Designing a nanobody against a UspA domain-containing protein

The surface our nanobody covers on its target, a UspA domain-containing protein from Actinomycetota, takes in a short beta strand, parts of two helices and a loop. It offers a mixture of nonpolar side chains, charged groups and exposed backbone.

The target sequence is: MKTIVLAYDESPEAGRALEKTVELAKVLSATVVVTSVAPVMHFAGRGIGPYDPADPPGRHRELAHDAVAILTEQGIVAKAVTALGEPGHTIVELADQEKAEMIVLGMSHHPHLSRIFGSVSEDVAHHAHCDVLLVH

The starting nanobody is: EVQLQESGGGLVQAGGSLRLSCAASGRTDSILLIGWFRQAPGKEREFVAEISWSGGNTYYADSVKGRFTISRDNAKNTVYLQMNSLKPEDTAVYYCAAWTGIFDTDDYWGQGTQVTVSS

Predicted starting complex, target first:
């Protein structure tokens, strides 16, 4: 059975990536693994654990679950896997573990702070061992 | 290896309060955070609240914000969920889970404790 990994967040591009994943999963009869990655925090000082308090793992659990609910409503077999780590590396690691045939993610265009998403998609495209679909 | 034991569930009237406990034992130095989840009959398990093992950072699902408070007693390796202003829709089996790896598929889970809120 074919597997697609969908990397998901709250952005409009992630919403379009979810829509594209619905289309592809139906055509391919694929299962979908939805991931949302909580980034590890820089240790620039404040003594709080490795997680960014503004971007907590529980938020990513809710995001992934919501996307799975949408996929399930469309008749697609899906599961959520929430993760902690550097997003690009972690997405590729999950895809390898799931033996995914494709990674789908949104490509966010944005102000300077949002370039983190651009670097994530670049990192995934460079290191993935399967097809990568970037959705604009 | 981490073991988790929930306690404190029971029957309570709407508007009442309960405090759940989650006692952790084993390799507790490997725990990154503890979360509470709940599953009502015929529904999927849903996230409720979480607290980091160090630092005490918390996050809550929207459905419980302002009513539930998660806390940790560092000396006892125990996490608490104080549930106030309980509603019948809070009725569920409540589970705690310890996140120890990169992916939440590696989580350790307790056996669950029943909370029943009567109208």
């Amino acid at each position: 059975m074919k597997t697609i990994v969908l990397a998901y967040d709250e952005s409009p591009e992630a919403g379009r990536a979810l829509e594209k994943t619905v289309e592809l999963a139906k055509v391919l009869s694929a299962t979908v693994v939805v991931t949302s990655v909580a980034p590890v925090m820089h240790f620039a000082g404040r003594g709080i654990g490795p997680y960014d308090p503004a971007d907590p793992p529980g938020r990513h659990r809710e995001l992934a679950h919501d996307a799975v609910a949408i996929l399930t409503e469309q008749g697609i077999v899906a599961k959520a896997v929430t993760a902690l780590g550097e997003p690009g590396h972690t997405i590729v690691e999950l895809a390898d573990q799931e033996k995914a045939e494709m990674i789908v993610l949104g490509m966010s265009h944005h102000p300077h702070l949002s370039r983190i998403f651009g670097s994530v998609s670049e990192d995934v495209a460079h290191h993935a061992h399967c097809d990568v679909l970037l959705v604009h | 290896e981490v073991q988790l034991q929930e306690s404190g569930g029971g029957l309570v009237q709407a508007g009442g309060s309960l405090r759940l406990s989650c006692a952790a034992s084993g390799r507790t130095d490997s725990i990154l955070l503890i979360g509470w989840f709940r599953q009502a009959p015929g529904k999927e398990r849903e996230f409720v609240a979480e607290i980091s093992w160090s630092g005490g950072n918390t996050y809550y699902a929207d459905s419980v914000k302002g009513r539930f408070t998660i806390s940790r007693d560092n000396a006892k390796n125990t996490v608490y969920l104080q549930m106030n202003s309980l509603k019948p829709e809070d009725t569920a089996v409540y589970y705690c889970a310890a996140w120890t790896g990169i992916f939440d598929t590696d989580d350790y889970w307790g056996q669950g404790t029943q909370v029943t809120v009567s109208s």

Every structure here is predicted, and every effect comes from comparing computed interfaces, not from measurement. Residues are numbered sequentially along each chain, not by an antibody scheme. Each mutant is made from the running best, which at first is the starting nanobody.

Asp104, in the binder's CDR3, forms a salt bridge with the target's Arg61 and hydrogen bonds with both the backbone and side chain of its Thr82. Which direction does predicted binding move with D104Y? Steeply downward. The nanobody can no longer be placed reliably on the target. Tyrosine removes the charge and adds a large ring, which probably disrupts this close polar network.

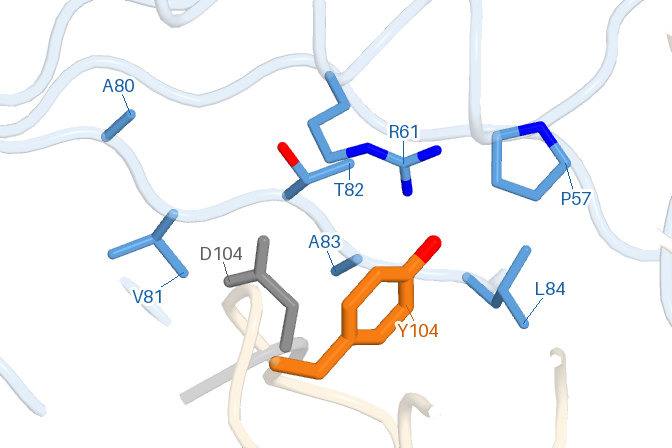
D104Y is shown near the target's Arg61 and Thr82, with the old side chain gray, the new one orange and target residues blue. The close-ups each come from a single predicted structure, whose polar contacts are dashed; a bond that most other predictions lack is treated as absent in the text.

The binder's Tyr59, in CDR2, lies against the target's Pro56, Gly58 and Arg59 and hydrogen bonds to its Glu62. Compare Y59W+D104E, which also lengthens the aspartate we just met, with the running best: which is predicted to bind more tightly? The running best, by far. The mutant has no dependable binding position. Either larger side chain might spoil the fit, but we cannot separate their effects.

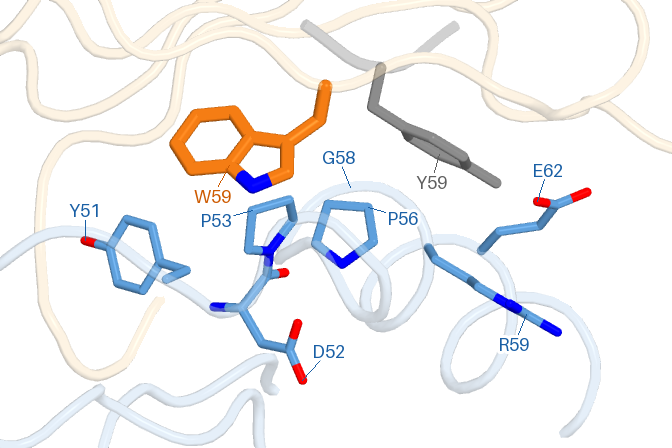
Y59W is shown with the target's Pro56, Gly58, Arg59 and Glu62.

Also in CDR2, Asn57 rests on Ile48 and Pro53 of the target's loop. Is N57G likely to hurt the interaction? Yes, it is predicted to weaken it. Glycine gives up both contacts and only grazes the target's Tyr51. Lost packing is the likely cause, perhaps along with a more flexible CDR2.

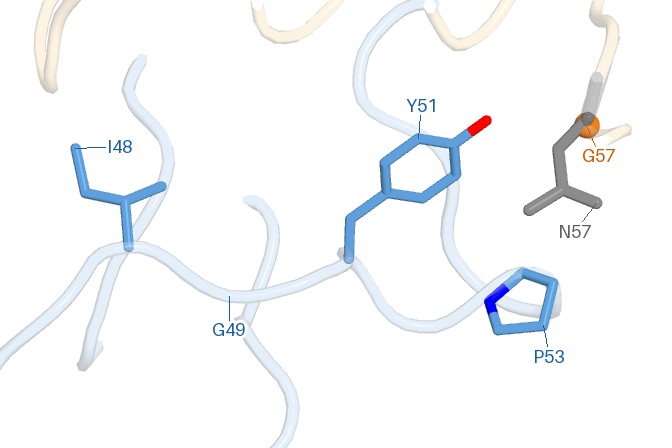
N57G is shown beside the target's Ile48, Tyr51 and Pro53.

Trp99 in CDR3 spreads across the target's Pro57, Arg61, Thr82, Ala83 and Leu84. Where would you sort W99Q: stronger binder, weaker binder or no change? Stronger, in the prediction, and it becomes the running best. Glutamine keeps the contact with Leu84 and hydrogen bonds to Arg61, while the binder's Asp104 gains packing against the target's Val81. Perhaps the rigid tryptophan crowds this partly polar spot. A side chain that touches many residues does not necessarily suit them.

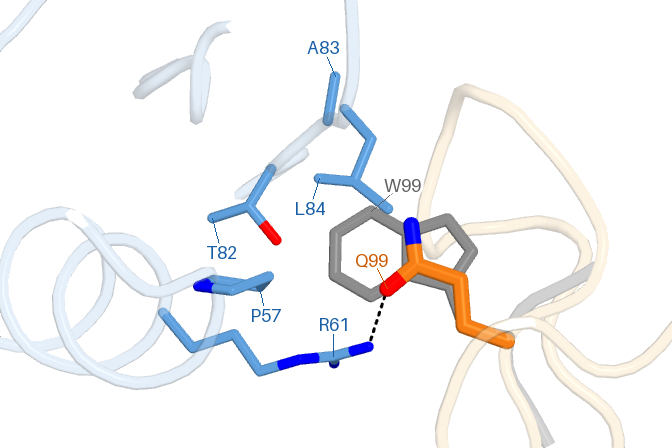
W99Q is shown among the target's Pro57, Arg61 and Leu84.

Glu50 in CDR2 sits against the target's Pro57 and hydrogen bonds to the backbone of its Gly58, while our new Gln99 meets the target's Arg61 and Leu84. Which way does modelled binding go with E50K+Q99Y? Far downward. No convincing complex emerges. Lysine cannot accept a hydrogen bond as glutamate does, and tyrosine returns a ring to position 99, so either could be responsible.

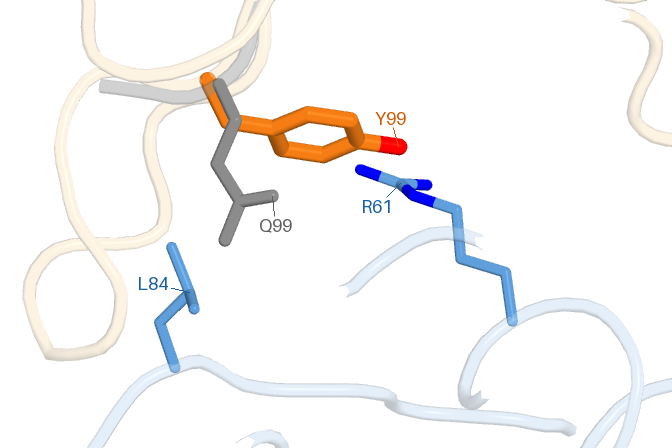
Q99Y is laid onto the earlier design's pose beside the target's Arg61 and Leu84.

Thr105 in CDR3 touches Val81 on the target's strand. Between T105I and the running best, which should bind more tightly? The running best, by a wide predicted margin. Isoleucine still touches Val81, and the binder's framework residue Phe47 even gains contact with the target's Arg61. The contacts do not explain this loss.

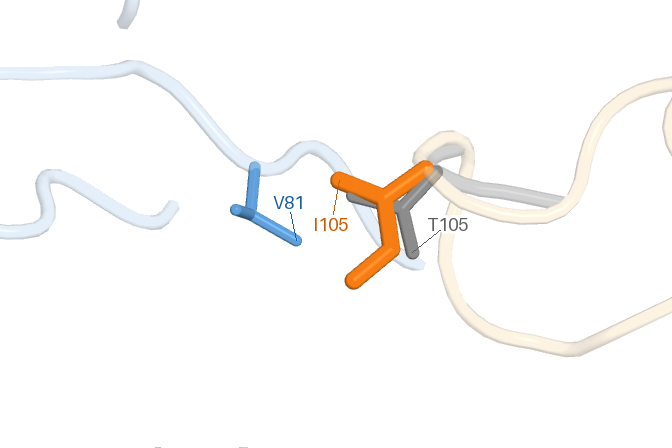
T105I is shown next to the target's Val81.

In the running best's CDR1, Leu32 leans on the target's Ile48, and its neighbour Leu33 on the target's Tyr51 and Pro57. Could you tell me whether L32S+L33F is likely to hurt? Yes, it is predicted to hurt badly. Phenylalanine keeps the same partners, but serine leaves Ile48 and merely brushes the target's Leu84. The cost may come from lost nonpolar contact at 32, extra bulk at 33, or both.

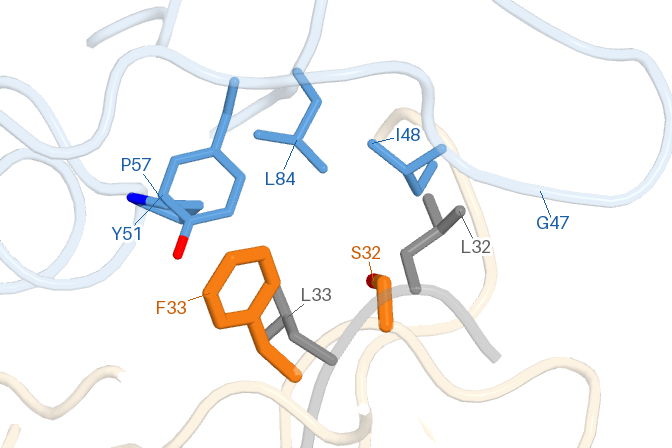
L32S+L33F is shown with the target's Ile48, Tyr51, Pro57 and Leu84.

Return to the binder's Gln99, which hydrogen bonds to the target's Arg61 and touches its Leu84. Does Q99M belong under stronger, weaker or no change? No appreciable change is predicted, so glutamine stays. Methionine contacts the target's Ala83 instead. Since it does about as well without the hydrogen bond, the earlier gain may owe more to replacing tryptophan with something slender and flexible.

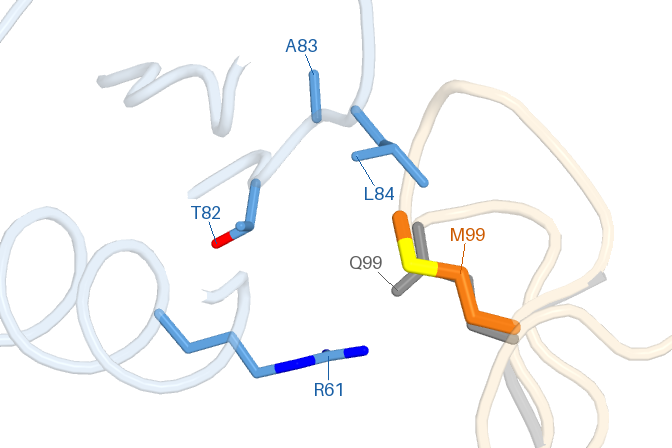
Q99M is shown near the target's Arg61, Ala83 and Leu84.

Arg27 in CDR1 makes no lasting contact with the target. Where does predicted binding move with R27T? Nowhere much; it stays about flat, and the mutation is not kept. Threonine finds no consistent partner either, which suggests this position contributes little to the interface.

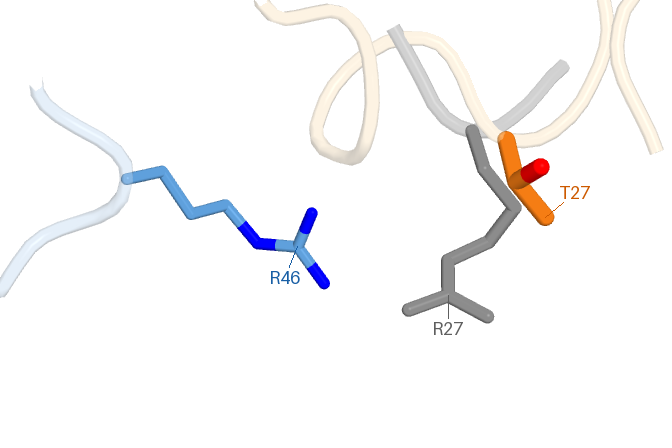
R27T is shown with the target's Arg46.

Ser52 in CDR2 nestles against the target's Tyr51. Set S52V beside the running best: which has the tighter modelled binding? The running best does. Valine still meets Tyr51, but elsewhere the binder's Leu33 gains contact with the target's Leu84, and the binder's Asp104 loses contact with the target's Val81. The branched side chain may be nudging the nanobody into a less favorable seat.

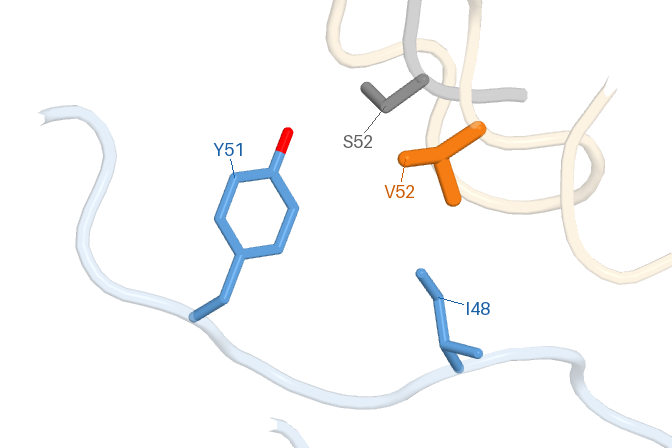
S52V is shown beside the target's Ile48 and Tyr51.

The binder's Asp104 now touches the target's Val81, besides bonding to its Thr82 and Arg61. Would you expect D104N to harm the interaction? Yes, predicted binding weakens. Asparagine preserves the packing and the hydrogen bonds along the strand but loses the salt bridge to Arg61. Because the two side chains have nearly the same shape, this is good evidence that the charge itself matters.

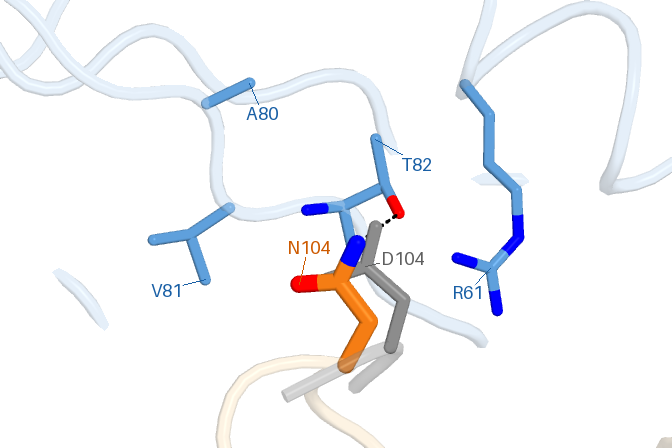
D104N is shown with the target's Arg61, Val81 and Thr82.

Phe103 in CDR3 lies between the target's strand, at Val81 and Ala83, and a target helix, at Thr90, Glu93 and Leu94. Which bin takes F103H: stronger, weaker or unchanged? Much weaker, by prediction. The bound arrangement becomes uncertain. Histidine is also a flat ring, but it is smaller and more polar, probably a poor match for this largely nonpolar groove.

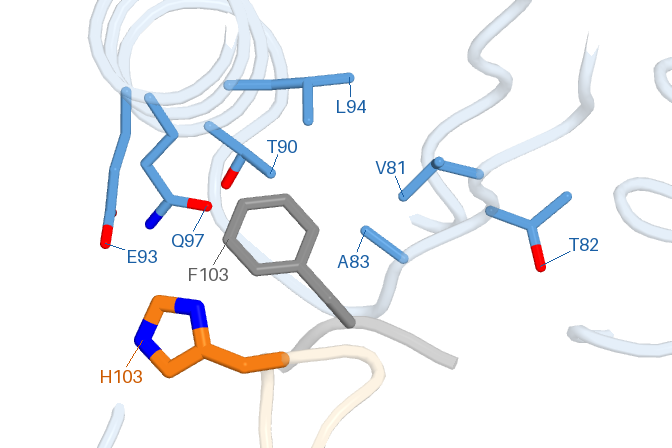
F103H is laid onto the earlier design's pose among the target's Val81, Ala83, Thr90 and Leu94.

Stay with the binder's Phe103, spanning that strand and helix. In which direction does F103M send computed binding? Sharply down. Methionine touches the target's Val81, Leu94 and Gln97 but misses Ala83, Thr90 and Glu93. The target's Arg61 also loses its salt bridges to the binder's Asp104 and Asp107, pairing with the binder's Glu50 instead. Being nonpolar is apparently not enough, and the phenyl ring's shape may help hold CDR3 in place.

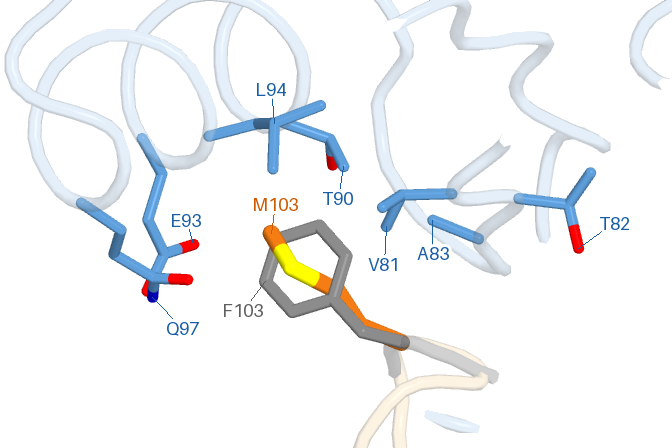
F103M is shown with the target's Val81, Ala83, Leu94 and Gln97.

Recall that the binder's Glu50 meets the target's Pro57 and the backbone of its Gly58. Which is expected to hold the target more tightly, E50R or the running best? The running best, by a long way. The mutant yields no trustworthy placement. Those target residues begin a helix, where free backbone NH groups welcome an acid, so a long, positive side chain probably fits badly, especially with the target's Arg61 nearby.

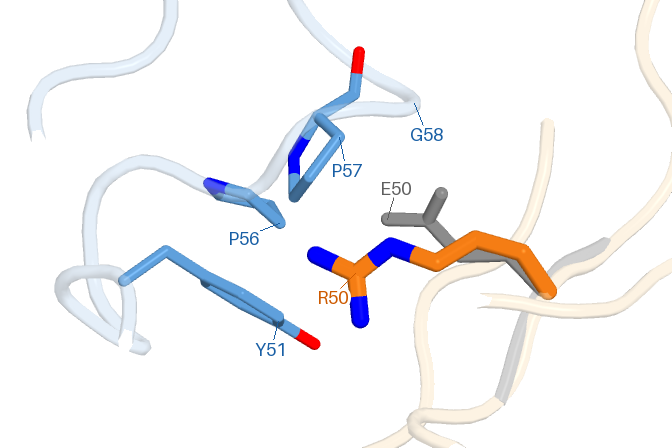
E50R is laid onto the earlier design's pose near the target's Pro57 and Gly58.

The binder's Tyr59 covers the target's Pro56, Gly58, Arg59 and Glu62, hydrogen bonding to the last. Is Y59L likely to damage binding? Yes, severely, according to the prediction. The nanobody fails to settle into a clear position. Leucine has neither the broad ring nor the hydroxyl, and either loss could matter.

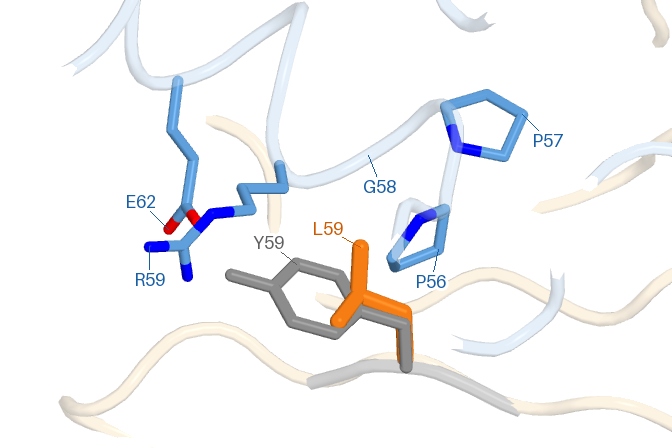
Y59L is laid onto the earlier design's pose by the target's Pro56, Gly58, Arg59 and Glu62.

Ile102 in CDR3 touches the target's Ile48 and shares a backbone hydrogen bond with its Leu84. How would you sort I102Q: stronger, weaker or the same? Stronger, as modelled, and it joins W99Q in the running best. The backbone bond survives, while the side chain leaves Ile48 to rest against the target's Thr90 and hydrogen bond with it. This new polar link to the helix plausibly outweighs the lost contact.

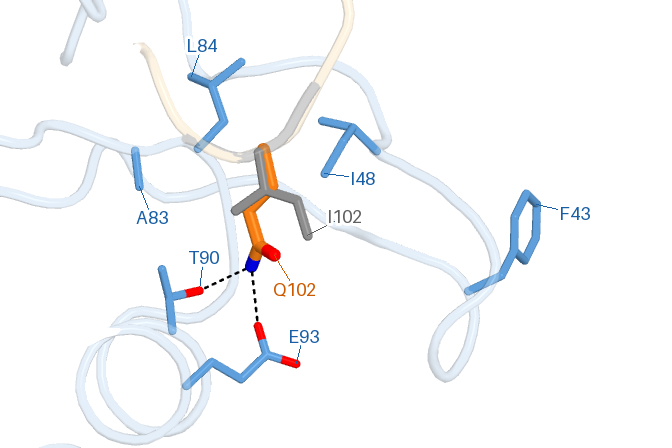
I102Q is shown with the target's Ile48, Leu84 and Thr90.

The target's Arg61 has a hydrogen bond with the binder's Gln99 and a salt bridge with Asp107, also in CDR3. Which way does predicted binding move with Q99R+D107S? A long way down. Arg99 still touches the target's Leu84 but brings a positive charge close to Arg61, and Ser107 makes no stable contact. The binder's Phe47 also parts from the target's Glu62. Removing an acid while adding a base probably upsets the charge balance here, though each mutation's share is unknown.

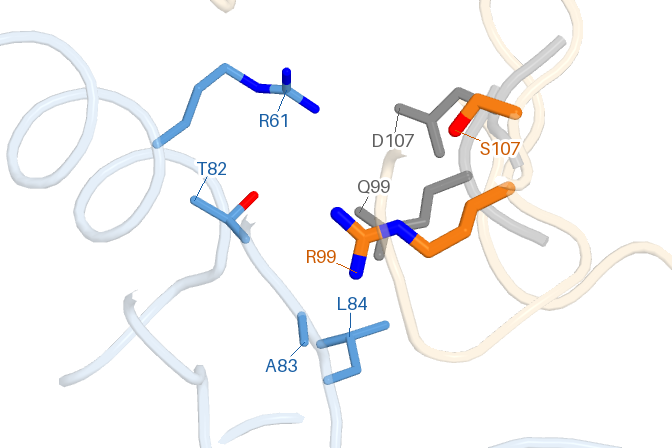
Q99R+D107S is shown near the target's Arg61 and Leu84.

The binder's Leu32 rests on the target's Ile48, and the binder's Gln99 still meets the target's Arg61 and Leu84. Compare L32I+Q99R with the running best: which is predicted to bind more tightly? The mutant, and both mutations are kept. Ile32 reaches Leu84 as well as Ile48, and the binder's Ser52 gains a backbone hydrogen bond to the target's Tyr51. Arg99 again sits near Arg61, but the retained Asp107 may soften the repulsion. Improved packing is a plausible explanation, although neither mutation can be credited alone.

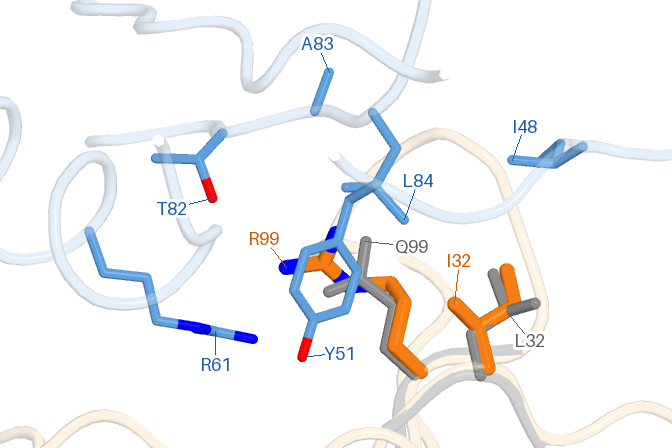
L32I+Q99R is shown with the target's Ile48, Tyr51, Arg61 and Leu84.

That mutant is the best design overall. It differs from the start by L32I+W99R+I102Q and is predicted to bind far better, with a confidently modelled interface.

Its sequence is: EVQLQESGGGLVQAGGSLRLSCAASGRTDSIILIGWFRQAPGKEREFVAEISWSGGNTYYADSVKGRFTISRDNAKNTVYLQMNSLKPEDTAVYYCAARTGQFDTDDYWGQGTQVTVSS

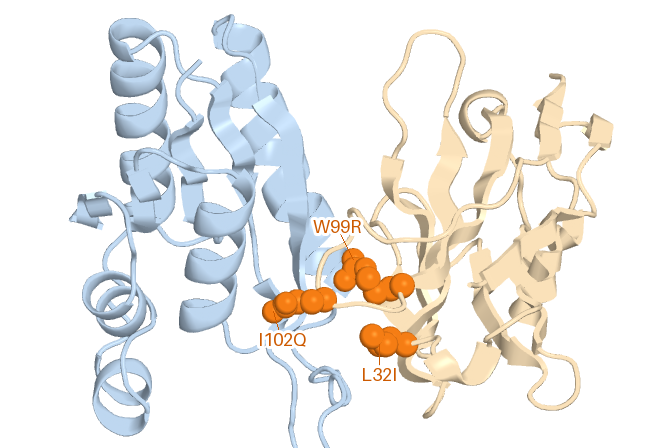
The whole final complex is shown with the target pale blue, the binder pale orange and the side chains that differ from the start as orange spheres.

So what does this target want from a binder? In CDR3, the predictions favor phenylalanine at 103 to fill the groove between strand and helix, and aspartate at 104 to link the target's Thr82 and Arg61. They favor glutamine over isoleucine at 102, where it reaches the target's Thr90, and threonine over isoleucine at 105. Binder position 99 seems to suit a flexible side chain better than tryptophan, though arginine there appears in an improved design only alongside the binder's Ile32 and Asp107.

In CDR2, the predictions favor glutamate at 50 and tyrosine at 59 around the start of the target's helix, asparagine over glycine at 57, and a small serine at 52. In CDR1, they point to aliphatic side chains at 32 and 33, although that evidence comes from paired mutations. They argue against removing the acids around the target's Arg61, putting a positive charge at binder position 50, replacing the rings at binder positions 59 and 103, and assuming that a larger or more hydrophobic side chain will make a better contact.